# A nanobody against barrier-to-autointegration factor-like protein

The target is barrier-to-autointegration factor-like protein from Theria: MNLFFFPFLLMSLMFQRMSNFMSCKLRTFLGEPMGEKCVAFVDGVGRDLARSLITCGYDKAYVLLGQFLLMHKKEEEFQMWLRMSFGATRQEAHMIANCLREWCNSFI

The starting nanobody, numbered sequentially along its chain: QLQLVESGGGLVQAGGSMRLSCAASGSTYTISTGWHRQAPGKQRELVAAIGPIPTNYDDSVKGRFTISRDNTKNTVYLQMNSLKVEDTAVYYCARILQYFIHYYYWGQGTQVTVSS

This is the structural model for those sequences.
């Protein structure tokens, strides 16, 4: 069978790699203890958003996780909270919620 | 208990202006206030927010809408200029309260109708 005639297989492998090919930041965050990591290490937290979060006392990853847990892991509410309170973009808020959900799935 | 009273909605012609108000009664800290809208057949979407850190606008309203607040009246305003038919929606005020951890309070909504 010719590999040129298996585009579905290549697409499936690419999708699996893209799914398993988490951003380096996400993979790093999930692969080690949260510890005292700065909030900037949470996937989806860019430079400007990190500054905003830190200014308001959300300076550690575990503080942001605490907020997520207090909201009962309700991702839509948590994402809207990020957007309304800190000016997170829709994409940033989605990435952050995904990061914390995956962390919870792995460790709690 | 926090109560939110929205006002200022109604009918306006395209190109016109309108100001919405969201007054809060009852006392507590407000972390942020957001104006949301829900057009017929669409999901409710955030339009503008004002909190302790920068104001935030949806791209569809930047340059036309301005959110502001008057802390002495515990009121948040949405000034809407250059209105378009696409801005027709029910507009909701929502507030996040620090004192009541992660509590969203929503107003009842006010209809804004922009006619061509």

All structures and binding effects described here come from computation, and none is an experimental observation.

## CDR3 and the target helices

The first mutant, I101→R + H102→F in the binder's CDR3, is predicted to improve binding. H102 rests on target L70, whereas F102 also reaches target Q67 and W81, a largely hydrophobic patch that should suit a phenyl ring. I101 only grazes target L70, and R101 brings its positive charge near target K74. That makes the phenylalanine the likelier source of the gain, though neither replacement is tested alone. Both are carried forward.

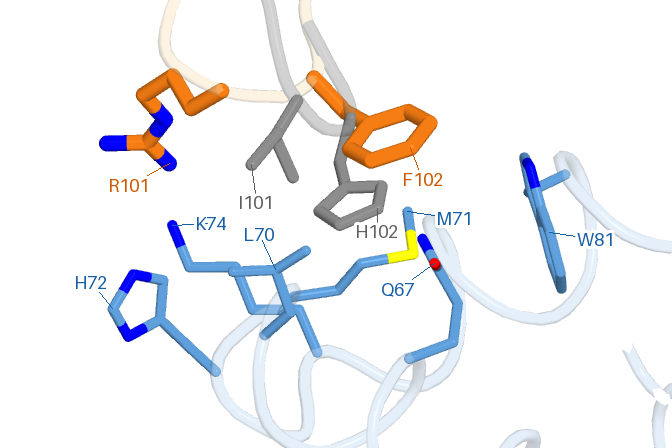
I101→R + H102→F near target Q67, L70, K74 and W81, with old side chains in gray, new ones in orange and target residues in blue. Throughout, dashed lines are the polar contacts of just the one model drawn; the text counts only contacts that most of the models share.

## The CDR loops around target residues 77–87

S32→Q + I53→S is predicted to impair binding severely. In CDR1, S32 touches target M84 and hydrogen-bonds to S85, while I53 in CDR2 lies against target S52, C56 and F86. The mutant cannot be placed reliably on the target, so crowding by glutamine and loss of hydrophobic surface are only possible explanations.

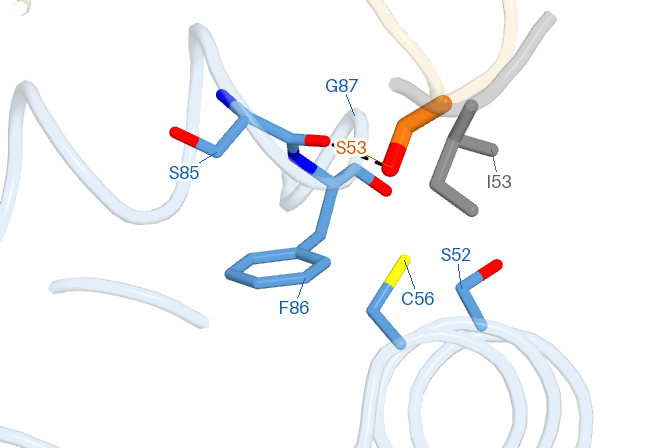
I53→S beside target S52, C56 and F86.

With N56→D + Y104→H, predicted binding is again greatly impaired. N56 in CDR2 sits on target G87, and Y104 in CDR3 contacts target M71, E77 and M80 while hydrogen-bonding to the backbone of E77 and W81. No dependable pose emerges to show which interactions suffer.

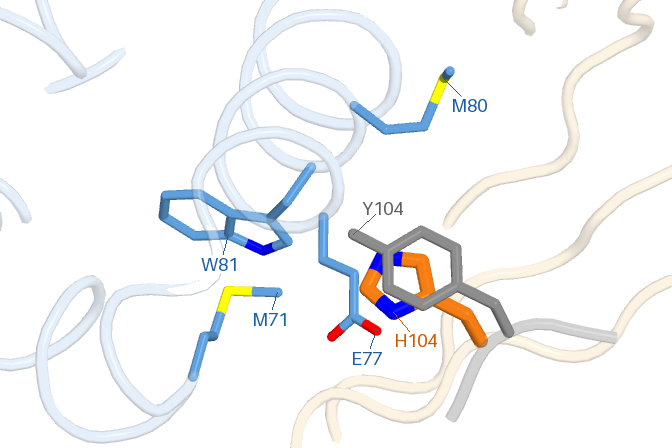
Y104→H beside target M71, E77, M80 and W81.

On its own, N56→F is predicted to impair binding. The ring lies on target G87 as asparagine does, so its bulk finds no new partner. Elsewhere, binder Y104 loses its hydrogen bond to the backbone of target W81, which may contribute.

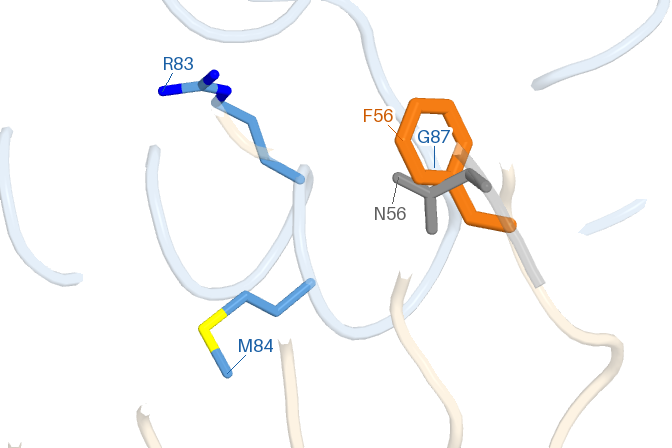
N56→F near target R83, M84 and G87.

G51→T in CDR2 also impairs modelled binding. The glycine has no lasting contact, whereas threonine meets target S85 and F86, and the nanobody shifts. New interactions appear, including a salt bridge from binder D58 to target R90, but binder P52 leaves target S85, and binder S32 trades its earlier contacts for a bond to the target M84 backbone. A side chain at 51 may force a less favorable fit.

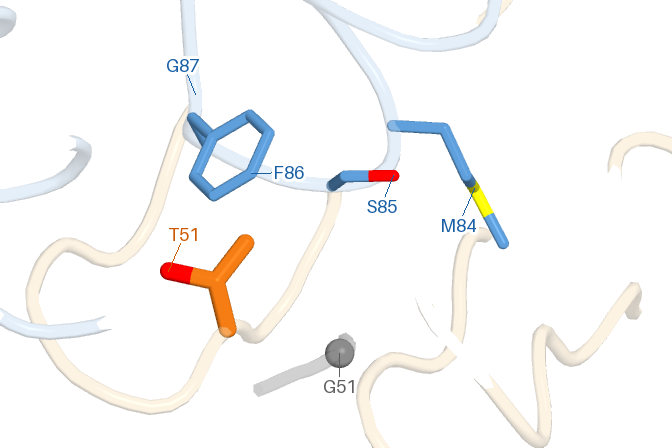
G51→T alongside target M84, S85, F86 and G87.

The CDR1 pair I31→T + S32→M is predicted to impair binding. Position 31 loses a faint contact with target S85. Methionine still touches target M84 but lacks the hydroxyl that bonds to S85. The pose moves too, taking framework H36 from target M80 to M84, and framework L46 from target R83 and M84 to F86. Position 32 seems to have little room for a long side chain.

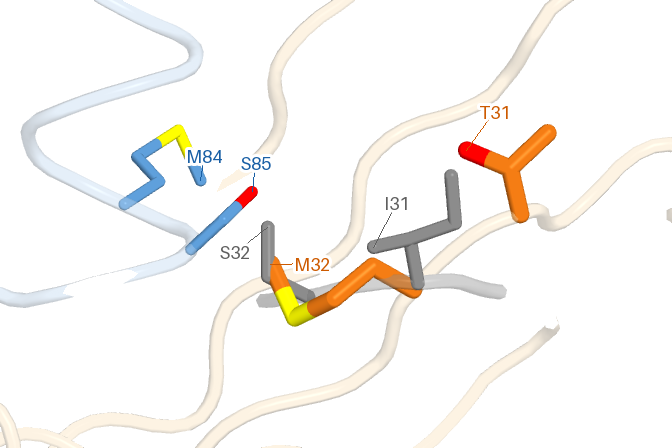
I31→T + S32→M next to target M84 and S85.

For P52→S + I53→V, the prediction is impaired binding. Proline lies against target C56 and S85, and serine holds neither. Valine keeps target C56 and F86 and exchanges S52 for S85. Losing the proline's packing is a plausible cause, although contacts change in the other loops as well.

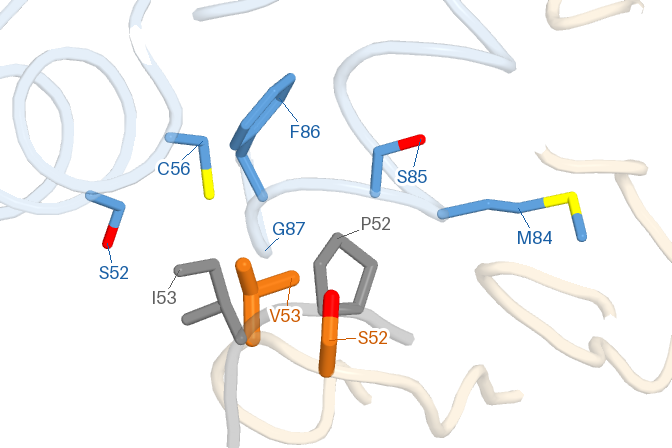
P52→S + I53→V near target S52, C56, S85 and F86.

T33→M in CDR1 impairs predicted binding. Both side chains merely brush target M84, so local contacts do not explain it. The effect may be indirect, since binder F102 leaves target L70 and binder Y104 loses its bond to the target W81 backbone.

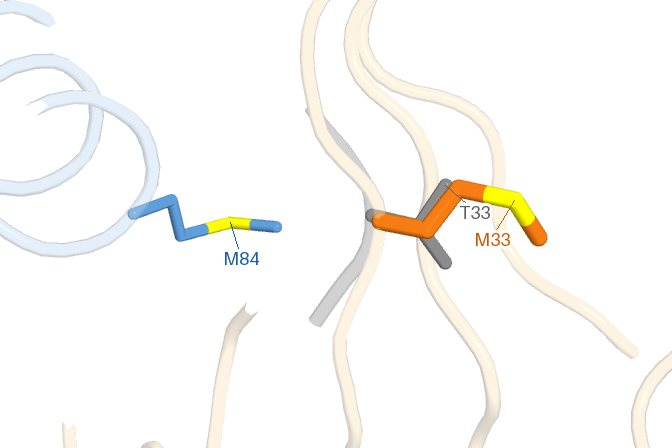
T33→M beside target M84.

Y57→L + Y104→L is predicted to improve binding. Position 57 in CDR2 makes no sustained contact as either residue. At 104, leucine gives up the tyrosine's packing on target M71, E77 and M80 and its hydrogen bonds, settling instead against target M84. An aliphatic side chain suits methionine, and hydrogen bonds may gain little once desolvation is paid for, but a contribution from L57 cannot be excluded. Both replacements join the best design so far.

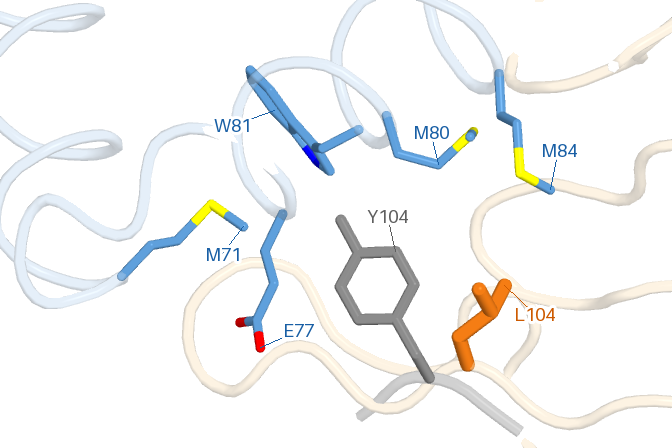
Y104→L among target M71, E77, M80, W81 and M84.

In this new background, N56→F is predicted to impair binding once more. Here asparagine hydrogen-bonds to the backbone of target R83, and phenylalanine retains only the contact with G87. Framework R44 and E45 pick up interactions with target R90, apparently without compensating.

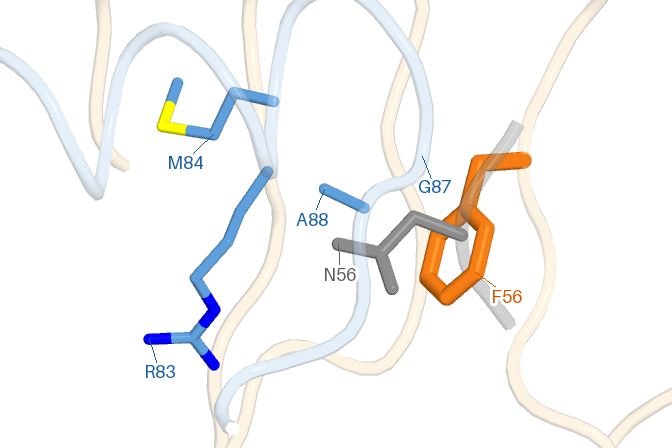
N56→F near target R83, M84, G87 and A88.

Combining T33→I + N56→F impairs computed binding drastically. The pair removes the threonine that skims target M84 and the amide that bonds to target R83, and no trustworthy pose remains. Since N56→F alone does less harm, isoleucine seems to add to the damage, perhaps by disturbing CDR1.

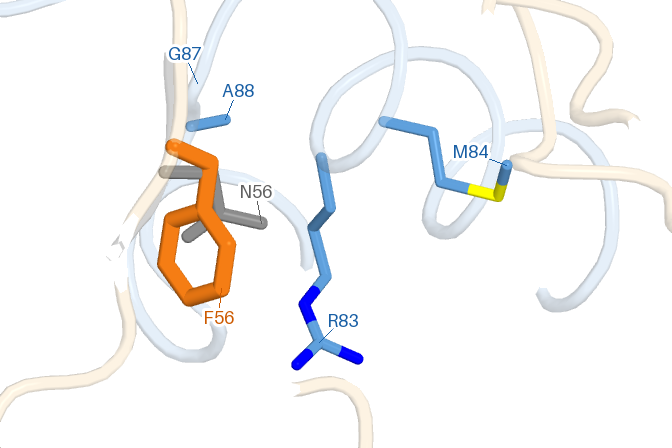
N56→F, with the mutant laid onto the earlier pose, near target R83, M84, G87 and A88.

## The CDR3 loop and the tip of CDR2

L97→V + Y99→L leaves predicted binding essentially unchanged. Position 97 has no stable contact either way. The backbone hydrogen bond from Y99 to target Q67 disappears, while contacts form elsewhere, such as binder A94 with target M84. In this pose the tyrosine ring appears dispensable. The pair is not kept.

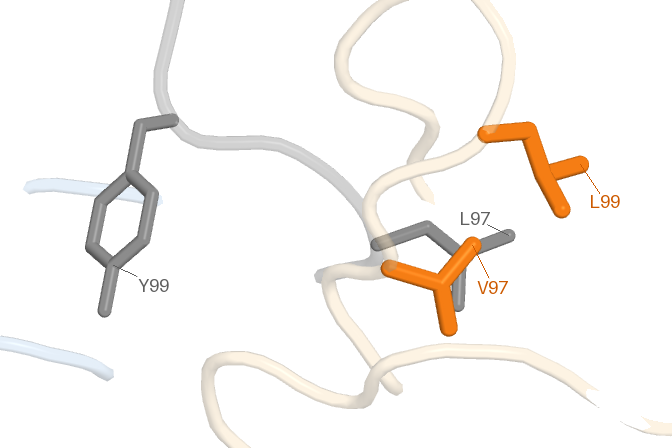
L97→V + Y99→L, with the old binder laid onto the new pose and no target residue close enough to draw.

Two prolines, L97→P + F100→P, are predicted to impair binding. Position 97 still has no steady partner, but position 100 loses its hydrophobic contact with target L70, and binder F102 comes off target W81. Proline's restricted backbone may also distort the loop.

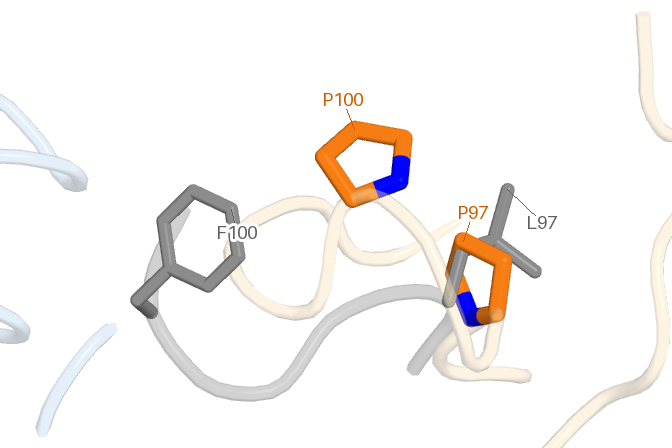
L97→P + F100→P, with the old binder superposed on the new pose and no target residue in range.

I53→N + A94→I brings a large predicted impairment of binding. At the base of CDR3, alanine only grazes target M84, whereas isoleucine presses against both M80 and M84. Position 53, however, leaves target S52 and makes only glancing contact with C56, S85 and F86 as the pose shifts. Either a polar residue at 53 or extra bulk at 94 could be responsible.

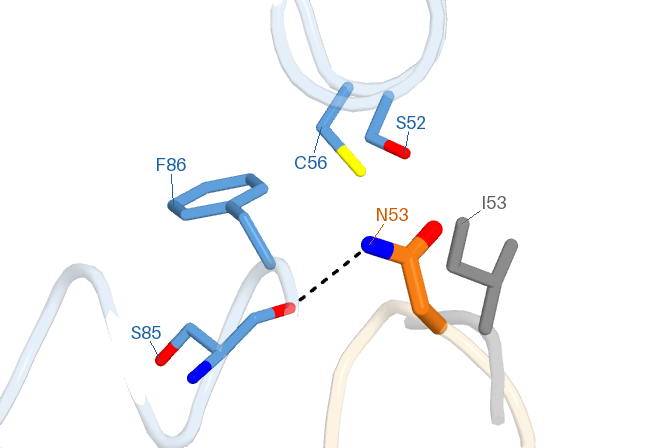
I53→N near target S52, C56, S85 and F86.

Q98→T makes no appreciable difference to modelled binding. Neither residue engages the target steadily, and the loss of packing between binder S32 and target S85 seems to matter little. Glutamine stays.

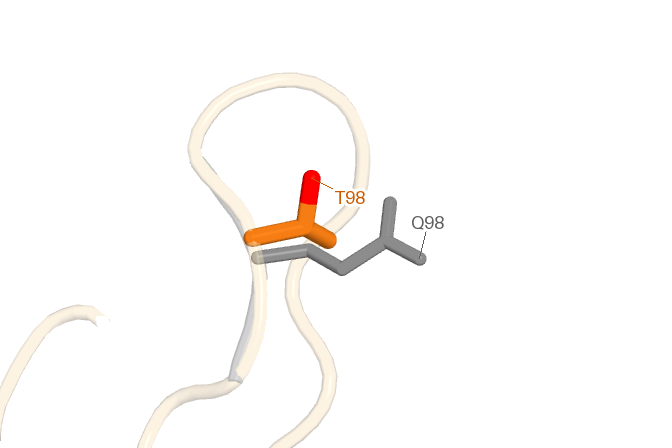
Q98→T, with no target residue near enough to show.

The single replacement I53→F is predicted to improve binding greatly. In the best design so far, isoleucine rests only on target S52. Phenylalanine instead lies across target S85, F86 and G87, where a helix ends, and a flat ring probably fits well against a glycine and another aromatic residue. The nanobody shifts: its S32 exchanges earlier contacts for a bond to the target M84 backbone, its E45 forms a salt bridge with target R90, and its L46 regains target M80. F53 is carried forward.

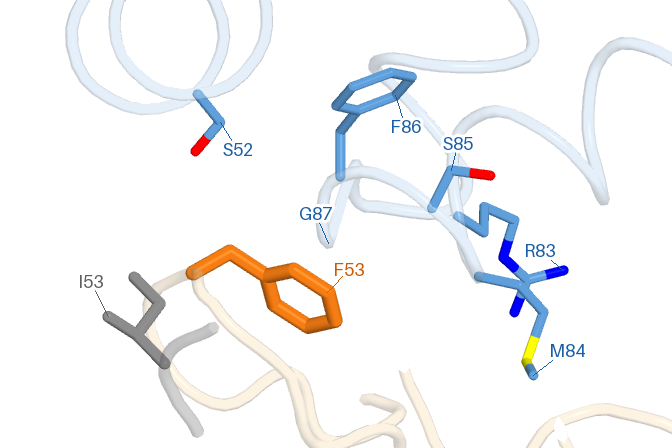
I53→F near target S52, S85, F86 and G87, with the old binder laid onto the new pose.

Against that design, N56→D + Y99→F is predicted to impair binding sharply. N56 now hydrogen-bonds to the backbone of target G87 and A88, while Y99 lies against target C56, S85 and F86 and bonds through its own backbone to target W81. Aspartate, which lacks the amide's hydrogen-bond donor, scarcely reaches G87, and F99 holds no steady contact. Binder F53 also loses target G87. The damage cannot be divided between the two replacements.

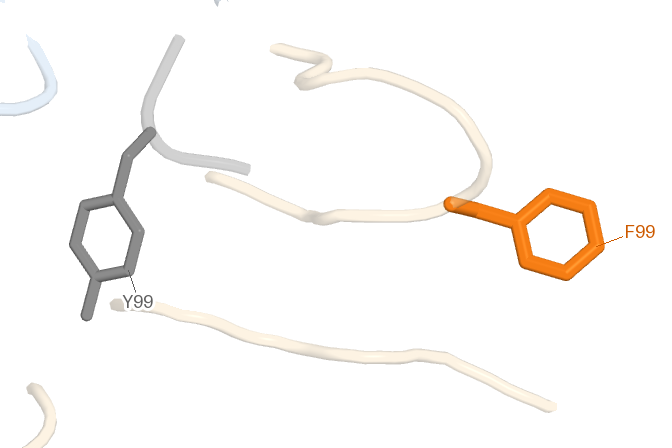
Y99→F, with the old binder overlaid on the new pose and no target residue close enough to draw.

Y99→V + F100→P also impairs predicted binding heavily. Valine keeps none of the tyrosine's contacts, and proline loses the backbone bond to target Q67, only brushing L70. The pose changes, breaking the salt bridge from binder E45 to target R90 and taking binder F53 off target G87. This stretch of CDR3 probably helps hold the whole nanobody in position.

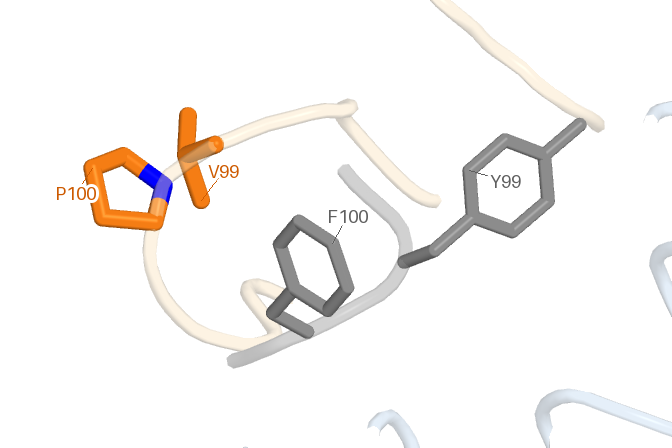
Y99→V + F100→P, with the old binder laid onto the new pose and no target residue in range.

## The whole interface

The best design overall carries I53→F + Y57→L + I101→R + H102→F + Y104→L. Its interface is modelled with confidence, and it is predicted to bind far better than the starting nanobody.

Its sequence: QLQLVESGGGLVQAGGSMRLSCAASGSTYTISTGWHRQAPGKQRELVAAIGPFPTNLDDSVKGRFTISRDNTKNTVYLQMNSLKVEDTAVYYCARILQYFRFYLYWGQGTQVTVSS

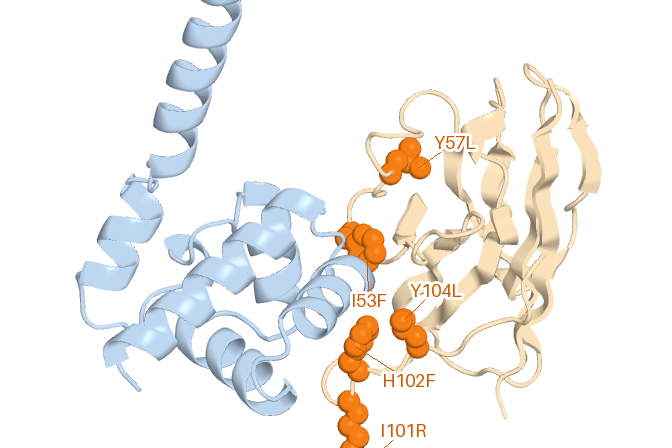
The final complex, with the target in pale blue, the binder in pale orange and side chains that differ from the start as orange spheres.

The predictions favor hydrophobic cover for the target helix bearing M80, W81 and M84. The binder supplies it through aromatic F102 and aliphatic L46, I96 and L104, with H36 alongside. At target S85 to G87, they favor phenylalanine at binder position 53, the only gain traced to a single replacement. In the resulting pose, binder Y99 adds packing against target C56, S85 and F86.

Around this core, the favored design keeps a small serine at 32 and an asparagine at 56 to bond with the target backbone, a backbone bond from F100 to target Q67, and acidic E45 and D58 facing target R90.

The predictions disfavor phenylalanine at binder position 56, threonine in place of G51, and larger hydrophobic residues at 33. Less certainly, because these replacements come in pairs, they also disfavor long side chains at 32, small or polar ones at 53, aspartate at 56 and proline at 100.